Designing a nanobody against a Peribacillus post-transcriptional regulator

The target is a post-transcriptional regulator from Peribacillus, possibly a single domain of it: MGNSHQFDEFKQSVMPALQSKREEFVLYGYGEVKEQDIWHYLQKKKWKKHQGSPLLHNIVNDILRLNVSEYIHFATIEAFKASSNGLNGPDSYKDLLG

The starting nanobody, numbered sequentially rather than by an antibody scheme: QVQLVESGGGVVQTGDSLMLSCTVSGHSLGGTIIGWFRQTPRKQREFVAAINWDFGNTIYGNSVKGRFTVSRDNAKNMVYLRMNSLKPEDTAVYFCAVKRRLNGSITTAEEYDYWGQGTQVTVSS

In silico complex, binder last:
Amino acid sequence: MGNSHQFDEFKQSVMPALQSKREEFVLYGYGEVKEQDIWHYLQKKKWKKHQGSPLLHNIVNDILRLNVSEYIHFATIEAFKASSNGLNGPDSYKDLLG
Amino acid sequence: QVQLVESGGGVVQTGDSLMLSCTVSGHSLGGTIIGWFRQTPRKQREFVAAINWDFGNTIYGNSVKGRFTVSRDNAKNMVYLRMNSLKPEDTAVYFCAVKRRLNGSITTAEEYDYWGQGTQVTVSS
Repeated sequence: MGNSHQFDEFKQSVMPALQSKREEFVLYGYGEVKEQDIWHYLQKKKWKKHQGSPLLHNIVNDILRLNVSEYIHFATIEAFKASSNGLNGPDSYKDLLG
Repeated sequence: QVQLVESGGGVVQTGDSLMLSCTVSGHSLGGTIIGWFRQTPRKQREFVAAINWDFGNTIYGNSVKGRFTVSRDNAKNMVYLRMNSLKPEDTAVYFCAVKRRLNGSITTAEEYDYWGQGTQVTVSS
């Protein structure tokens, strides 16, 4: 029930802004970034702790102001953190303290 | 159309160092991850190391951490794997590969889109 972010109901209304931002990523050479990736980033980084009802204008502004390099840096860090967790797997640390 | 060519493999002795190079041509590498994998006579490819093209973040497999260093030269479209303190168990065919998407696992071979032909490294005692 609660897996969707409160902003998801606006996604279709702002799709033209998302498409415009994706085209900007393509111009910078990041053609593998899609509208859904941009939307997910905003949910995780910008809107994670948002309180109250969003305004459509504010969502459009957040999309249009998104910095391409900042997105790529965030996505890169997230990818490396996730893969490092897999490699560093939990130790038997509790057994030693037991 | 992306092409990767590994070079620098050879036969060395235990304890030696060796540096592999991977030349990438035919595409922009922005937003990509370049990985090194190795395959022994056993079946599975093992993750060795990876580097993000834009920012140079790195990750290493547990069996090589502290001994291997991955680096890149953006101007030359090259990625390097410096292998120090080589052991017989490092004997393998080494591959470089490109992962075009940042999502998904960096350490999973199936996530990589383009592969080189490989270069043999043999470490003798």

All structures and binding effects described here are predicted by computer, and none has been measured.

Q: The binder's I59, in CDR2, rests against the target's F80, S83, S84 and L87. What does I to Y at position 59 do?

A: It is predicted to impair binding. Tyrosine hydrogen-bonds to the backbone of target S83 but loses L87, and the binder's N62, I106 and T107 also give up interactions. The ring may be too bulky here. The starting design remains the running best.

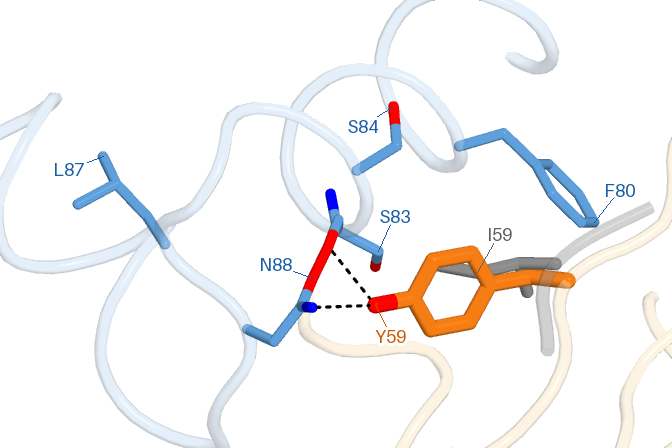
I to Y at binder position 59 beside target F80, S83, S84 and L87, with the old side chain gray, the new one orange and target residues blue. In every panel, a dashed line is a polar contact in that particular model; some don't hold up in repeat predictions, and the text doesn't count them.

Q: In CDR1, S28 grazes target G29, while I106 in CDR3 lies against target A79, F80 and S83. How does a mutant with S to N at position 28 and I to A at position 106 fare?

A: It comes out behind in the prediction. N28 stays peripheral. Alanine still reaches target F80 and new hydrogen bonds appear, but the binder's F55 and L102 leave target T76. Lost nonpolar packing may outweigh the polar gains, though neither replacement is tested alone.

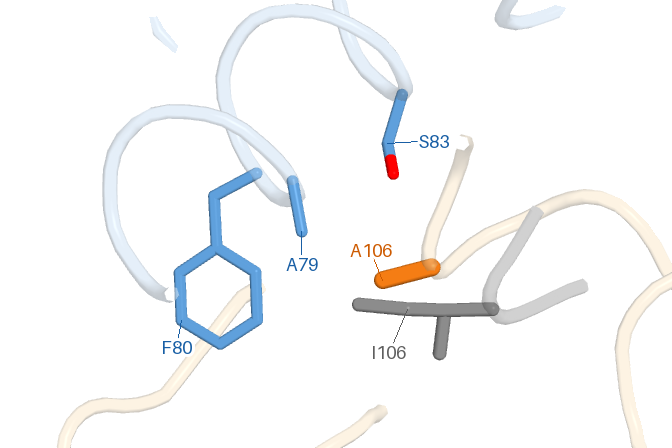
I to A at binder position 106, with target A79, F80 and S83.

Q: The binder's T107, in CDR3, touches target L87. What follows from T to Y at position 107?

A: The replacement is predicted to be tolerated, without being adopted. Tyrosine spreads across target S83, G86 and L87, while the binder's N62 loses its hydrogen bond to the L87 backbone. There seems to be room for a ring, but no net reward.

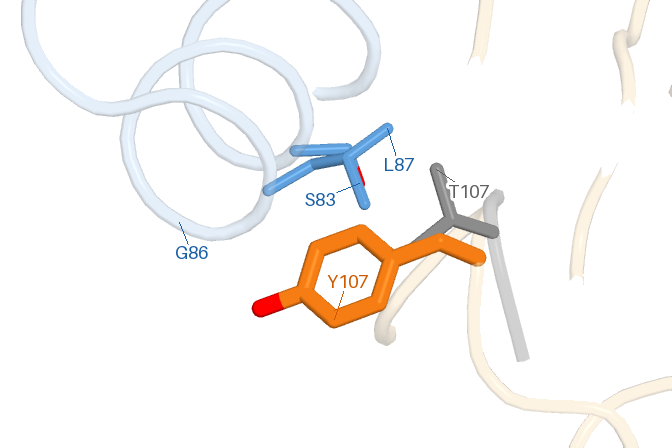
T to Y at binder position 107, with target S83, G86 and L87.

Q: The binder's I33, in CDR1, and I106 both lean on target F80. What about I to N at both positions 33 and 106?

A: The pair is predicted to be damaging. Both asparagines still meet F80, but the binder's L102 leaves target A75 and T76, and its D54 loses a hydrogen bond to target Y30. Polar amides are probably poorer partners for an aromatic ring than isoleucines.

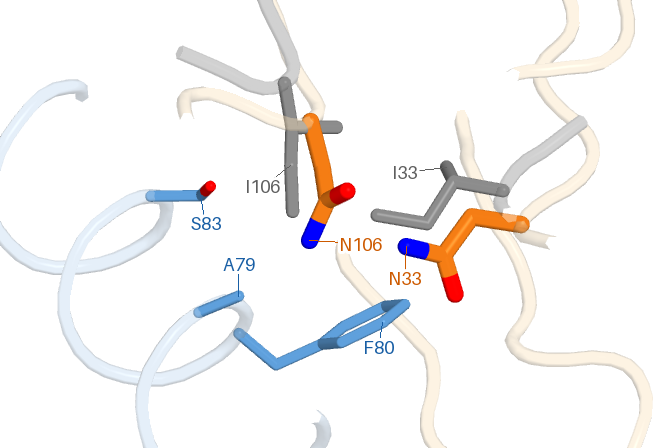
I to N at binder positions 33 and 106, with target A79, F80 and S83.

Q: R100 in CDR3 forms a salt bridge with target E32, and the binder's S28 skims target G29. What is the effect of S to T at position 28 with R to K at position 100?

A: Predicted binding is about unchanged, and the running best stands. Threonine remains at the margin, and lysine keeps the salt bridge, suggesting that either positive side chain can serve.

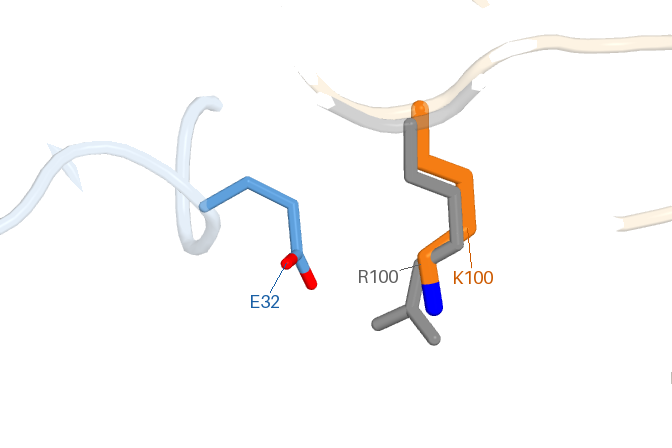
R to K at binder position 100, with target E32.

Q: The binder's R100 pairs with target E32, and its T107 meets target L87. How do R to F at position 100 and T to K at position 107 work together?

A: This mutant falls behind in the prediction. Phenylalanine touches E32 but cannot form a salt bridge. Lysine only brushes target S83, and the binder's I59 and N62 also lose L87. Either the missing charge pair or the release of L87 could be responsible.

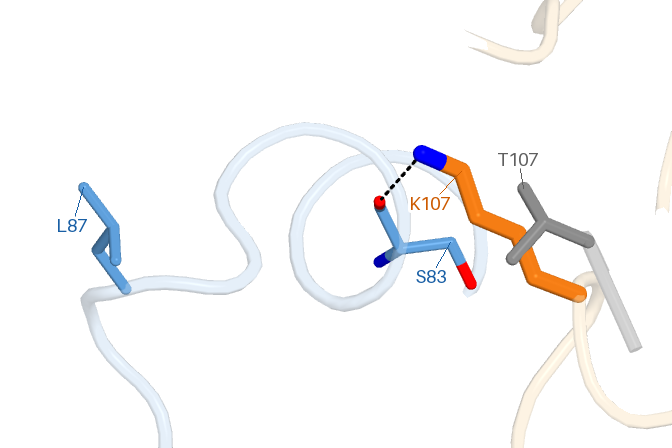
T to K at binder position 107, with target S83 and L87.

Q: I51 in CDR2 has only marginal contact with target F80. What happens with I to K at position 51?

A: Binding is predicted to suffer. Lysine is equally marginal, so the contacts offer no explanation. This position usually faces a nanobody's core, where a charge could unsettle the loop.

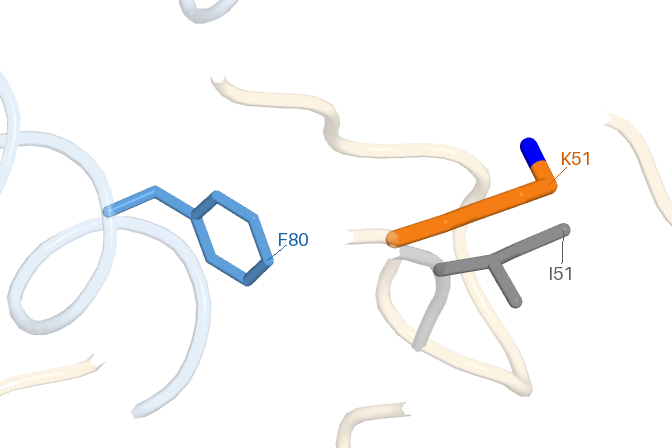
I to K at binder position 51, with target F80.

Q: S105 in CDR3 just brushes target S83. What does S to Y at position 105 bring?

A: The prediction is essentially level, so serine stays. Tyrosine settles against target A82, but this small added contact apparently contributes little.

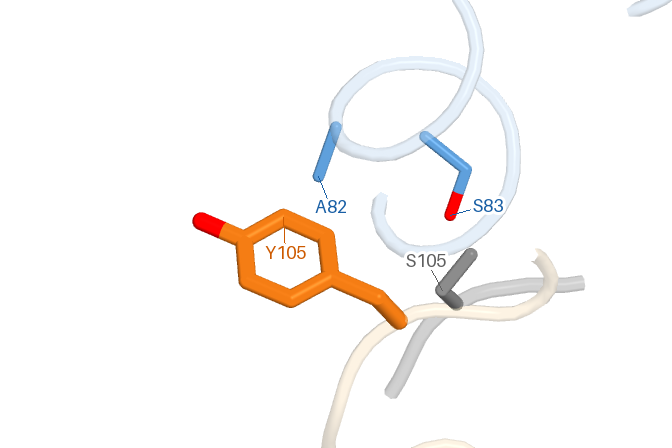
S to Y at binder position 105, with target A82 and S83.

Q: D54 in CDR2 hydrogen-bonds to target Y30, which G31 in CDR1 grazes. What comes of G to L at position 31 with D to W at position 54?

A: Together they are predicted to impair binding. Neither large side chain makes much contact, and the hydrogen bond to Y30 disappears. Despite new hydrogen bonds elsewhere, the binder's F55 and L102 slip off target T76. Added bulk may be displacing the loops.

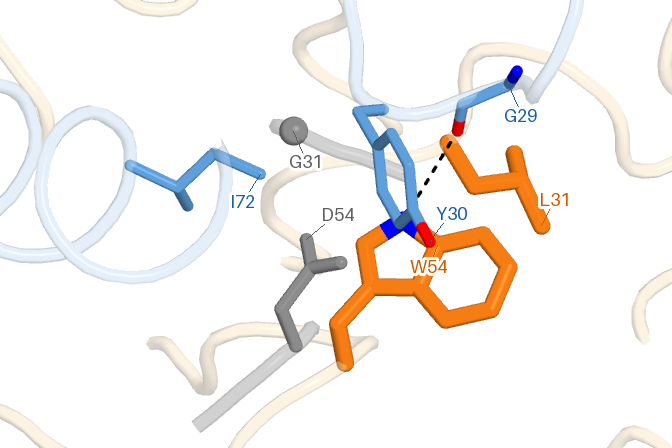
G to L at binder position 31 and D to W at position 54, with target G29, Y30 and I72.

Q: N52 in CDR2 sits against target T76 and F80, and the binder's G31 lies near target Y30. What about G to R at position 31 with N to T at position 52?

A: The mutant comes out far behind in the prediction. No reliable bound arrangement emerges, so contacts cannot explain why. Losing glycine's flexibility or adding a branched side chain at position 52 might each distort a loop.

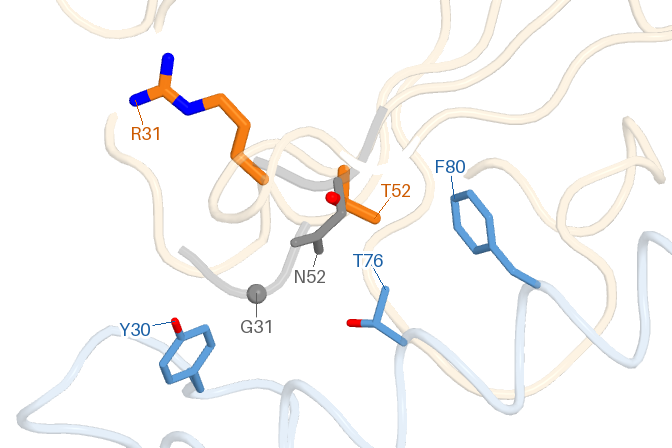
G to R at binder position 31 and N to T at position 52, with target Y30, T76 and F80.

Q: The binder's N52 meets target T76 and F80, and its I59 spans target F80, S83, S84 and L87. How do N to S at position 52 and I to L at position 59 fare?

A: The pair is predicted to be advantageous and becomes the running best. Serine keeps F80 but releases T76, and leucine keeps all of isoleucine's partners. A smaller residue and a reshaped hydrophobic one may fit more comfortably around F80, though the credit cannot be divided.

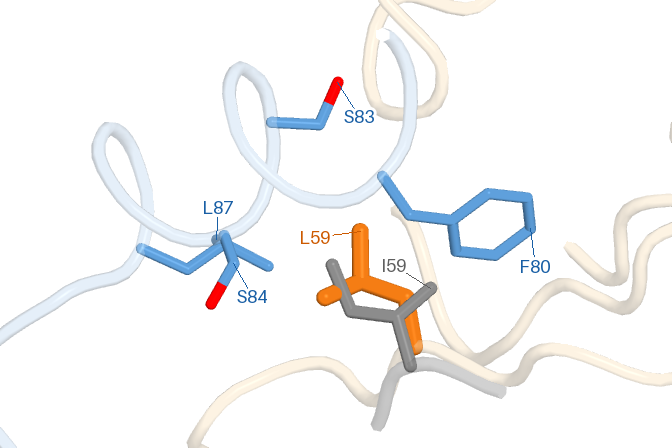
I to L at binder position 59, with target F80, S83, S84 and L87.

Q: F55 in CDR2 lies across target I72, H73 and T76. What does F to Q at position 55 do?

A: It is predicted to be tolerated, leaving the running best as it is. Glutamine loses I72, keeps T76 and hydrogen-bonds to H73. This partly polar patch seems to accept a hydrogen bond in exchange for aromatic packing.

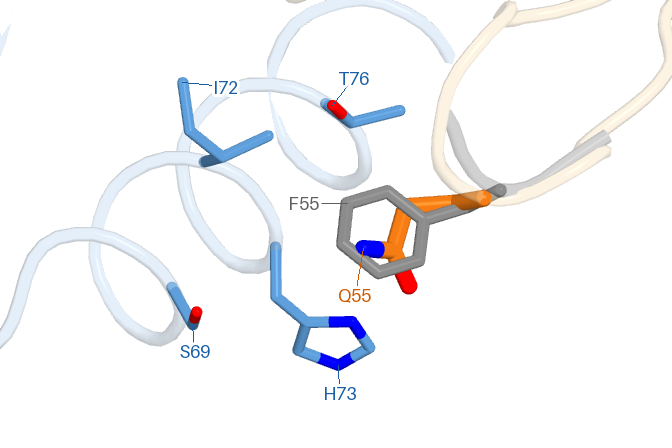
F to Q at binder position 55, with target S69, I72, H73 and T76.

Q: A50 in CDR2 grazes target F80, while the binder's I106 covers target A79, F80 and S83. What results from A to G at position 50 with I to N at position 106?

A: The prediction puts this mutant behind. Glycine stays marginal. Asparagine hydrogen-bonds to the A79 backbone but leaves F80, and the binder's R100 loses its salt bridge. Every mutant lacking I106 has slipped, which suggests a need for hydrophobic bulk, although each carries a second replacement.

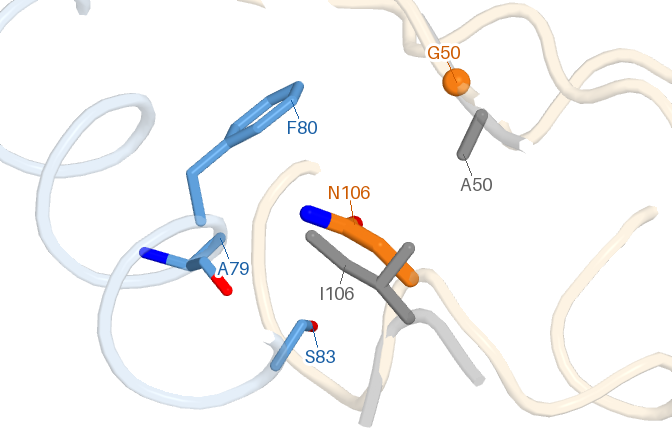
A to G at binder position 50 and I to N at position 106, with target A79, F80 and S83.

Q: The binder's S52 touches target F80. What is the effect of S to L at position 52?

A: It is predicted to be severely damaging. Leucine meets target T76 instead, and the binder's I33 and N57 both lose F80, while N57 picks up target L96. The larger side chain probably crowds its neighbours away from the ring.

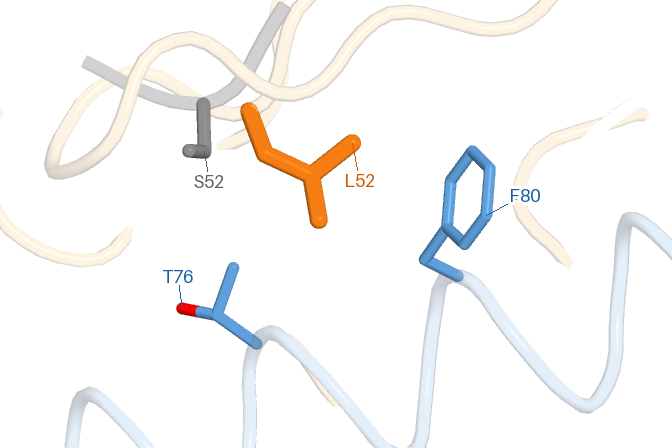
S to L at binder position 52, with target T76 and F80.

Q: The binder's D54 touches and hydrogen-bonds to target Y30, and its T107 contacts target L87. What about D to E at position 54 with T to D at position 107?

A: The prediction hardly moves, and neither replacement is kept. Glutamate preserves the hydrogen bond, and aspartate still reaches L87. Keeping those interactions may matter more than the exact side chains.

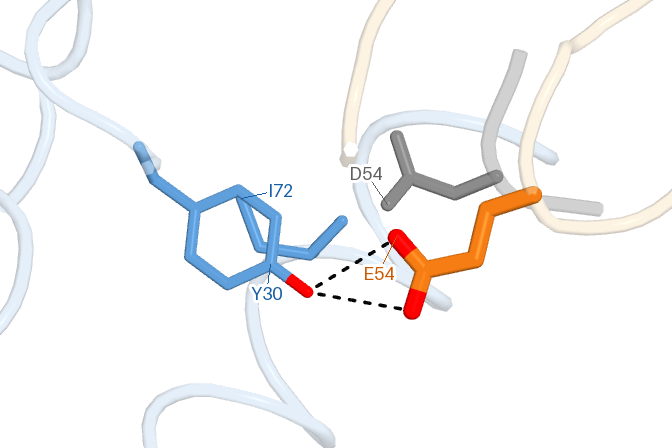
D to E at binder position 54, with target Y30 and I72.

Q: The binder's G30, in CDR1, only skirts target G29 and Y30. What does G to L at position 30 do?

A: It is predicted to improve binding, and this mutant becomes the running best. Leucine lies against target Y30, probably supplying nonpolar contact with the ring that glycine cannot offer.

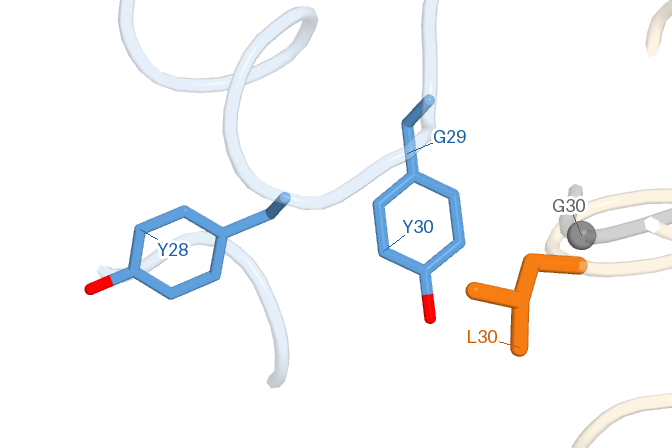
G to L at binder position 30, with target Y28, G29 and Y30.

Q: The binder's L30 now rests on target Y30. R101 in CDR3 touches target E32, hydrogen-bonds to its backbone and forms a salt bridge with target D37. How do L to F at position 30 and R to H at position 101 fare?

A: They come out behind in the prediction. Phenylalanine keeps Y30, but histidine retains only a touch on E32, losing the hydrogen bond and salt bridge. The shorter, mostly neutral histidine is the likelier cause, though it is not tested alone.

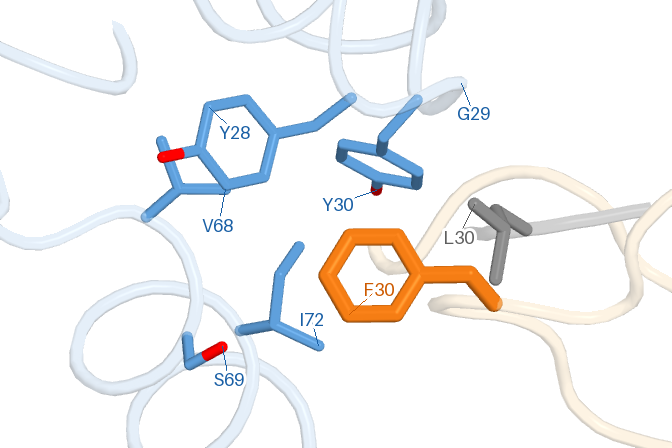
L to F at binder position 30, with target Y28, G29, Y30, V68, S69 and I72.

Q: The binder's S52 still meets target F80. With L30 in place, what does S to L at position 52 do?

A: It is predicted to impair binding sharply. Leucine reaches both target T76 and F80, and the binder's L30 gains target G29, but its I33 again loses F80. The repeated loss supports the idea that space here is tight.

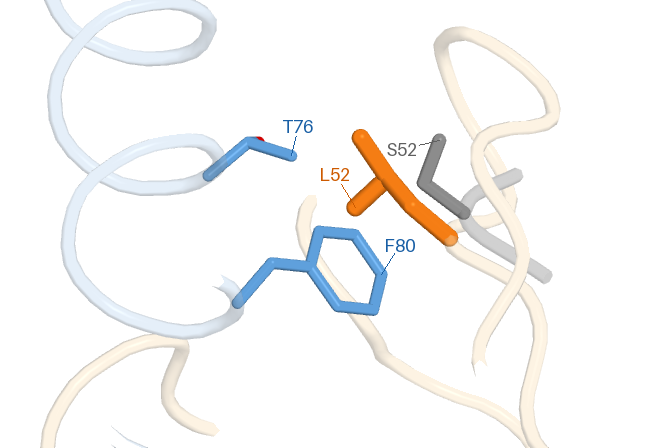
S to L at binder position 52, with target T76 and F80.

Q: In the running best, F55 contacts target I72 and H73. What follows from F to M at position 55?

A: The replacement is predicted to be neutral and is not carried forward. Methionine lies along target H73, T76 and I77. Hydrogen bonds form to the backbone of the target's loop around G31, while the binder's D54 loses its bond to target Y30, so gains and losses may cancel.

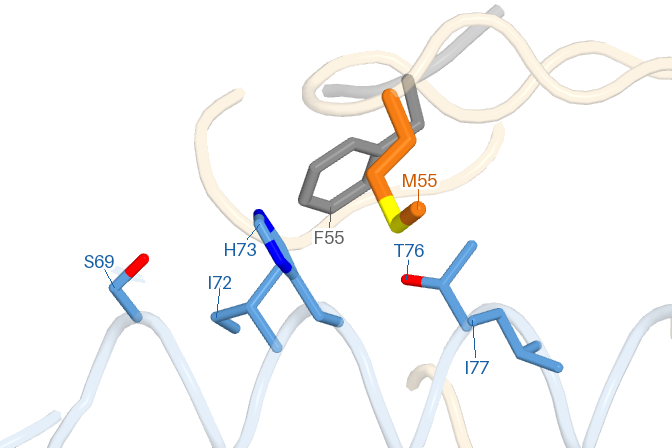
F to M at binder position 55, with target S69, I72, H73, T76 and I77.

The best design overall carries G to L at position 30, N to S at position 52 and I to L at position 59. It comes out far ahead of the start in the prediction, with moderate confidence in the modelled interface. Its sequence is: QVQLVESGGGVVQTGDSLMLSCTVSGHSLLGTIIGWFRQTPRKQREFVAAISWDFGNTLYGNSVKGRFTVSRDNAKNMVYLRMNSLKPEDTAVYFCAVKRRLNGSITTAEEYDYWGQGTQVTVSS

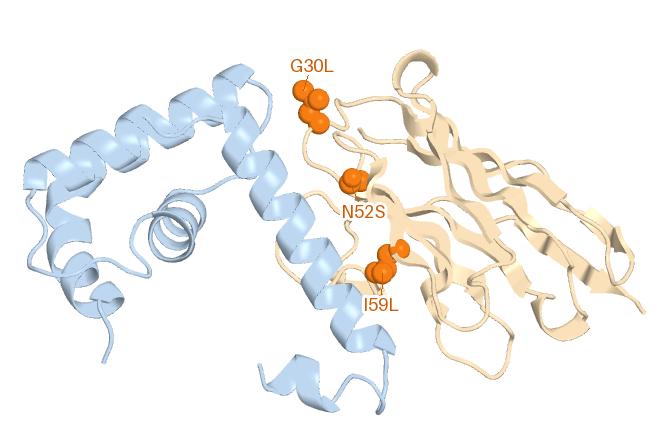
The whole final complex, with the target pale blue, the binder pale orange and the side chains that differ from the start as orange spheres.

Along the target's helical surface from A79 to L87, the predictions favor close, largely aliphatic packing around F80. The binder supplies it through I33, L59 and I106, with a small serine at position 52, while L59, T107 and the framework's F47 meet target L87. At the target's loop, they favor leucine at binder position 30 and an acidic hydrogen-bond acceptor at position 54, both facing target Y30. They also favor arginine or lysine at position 100 and arginine at position 101, facing the acidic target E32 and D37. Binder positions 55, 105 and 107 accept varied side chains.

The predictions most clearly disfavor leucine at binder position 52, and also tyrosine at 59 and lysine at 51. Paired replacements suggest, less firmly, avoiding large residues at 31, tryptophan at 54, small or polar substitutes for the isoleucines at 33 and 106, and loss of positive charge at 100 or 101.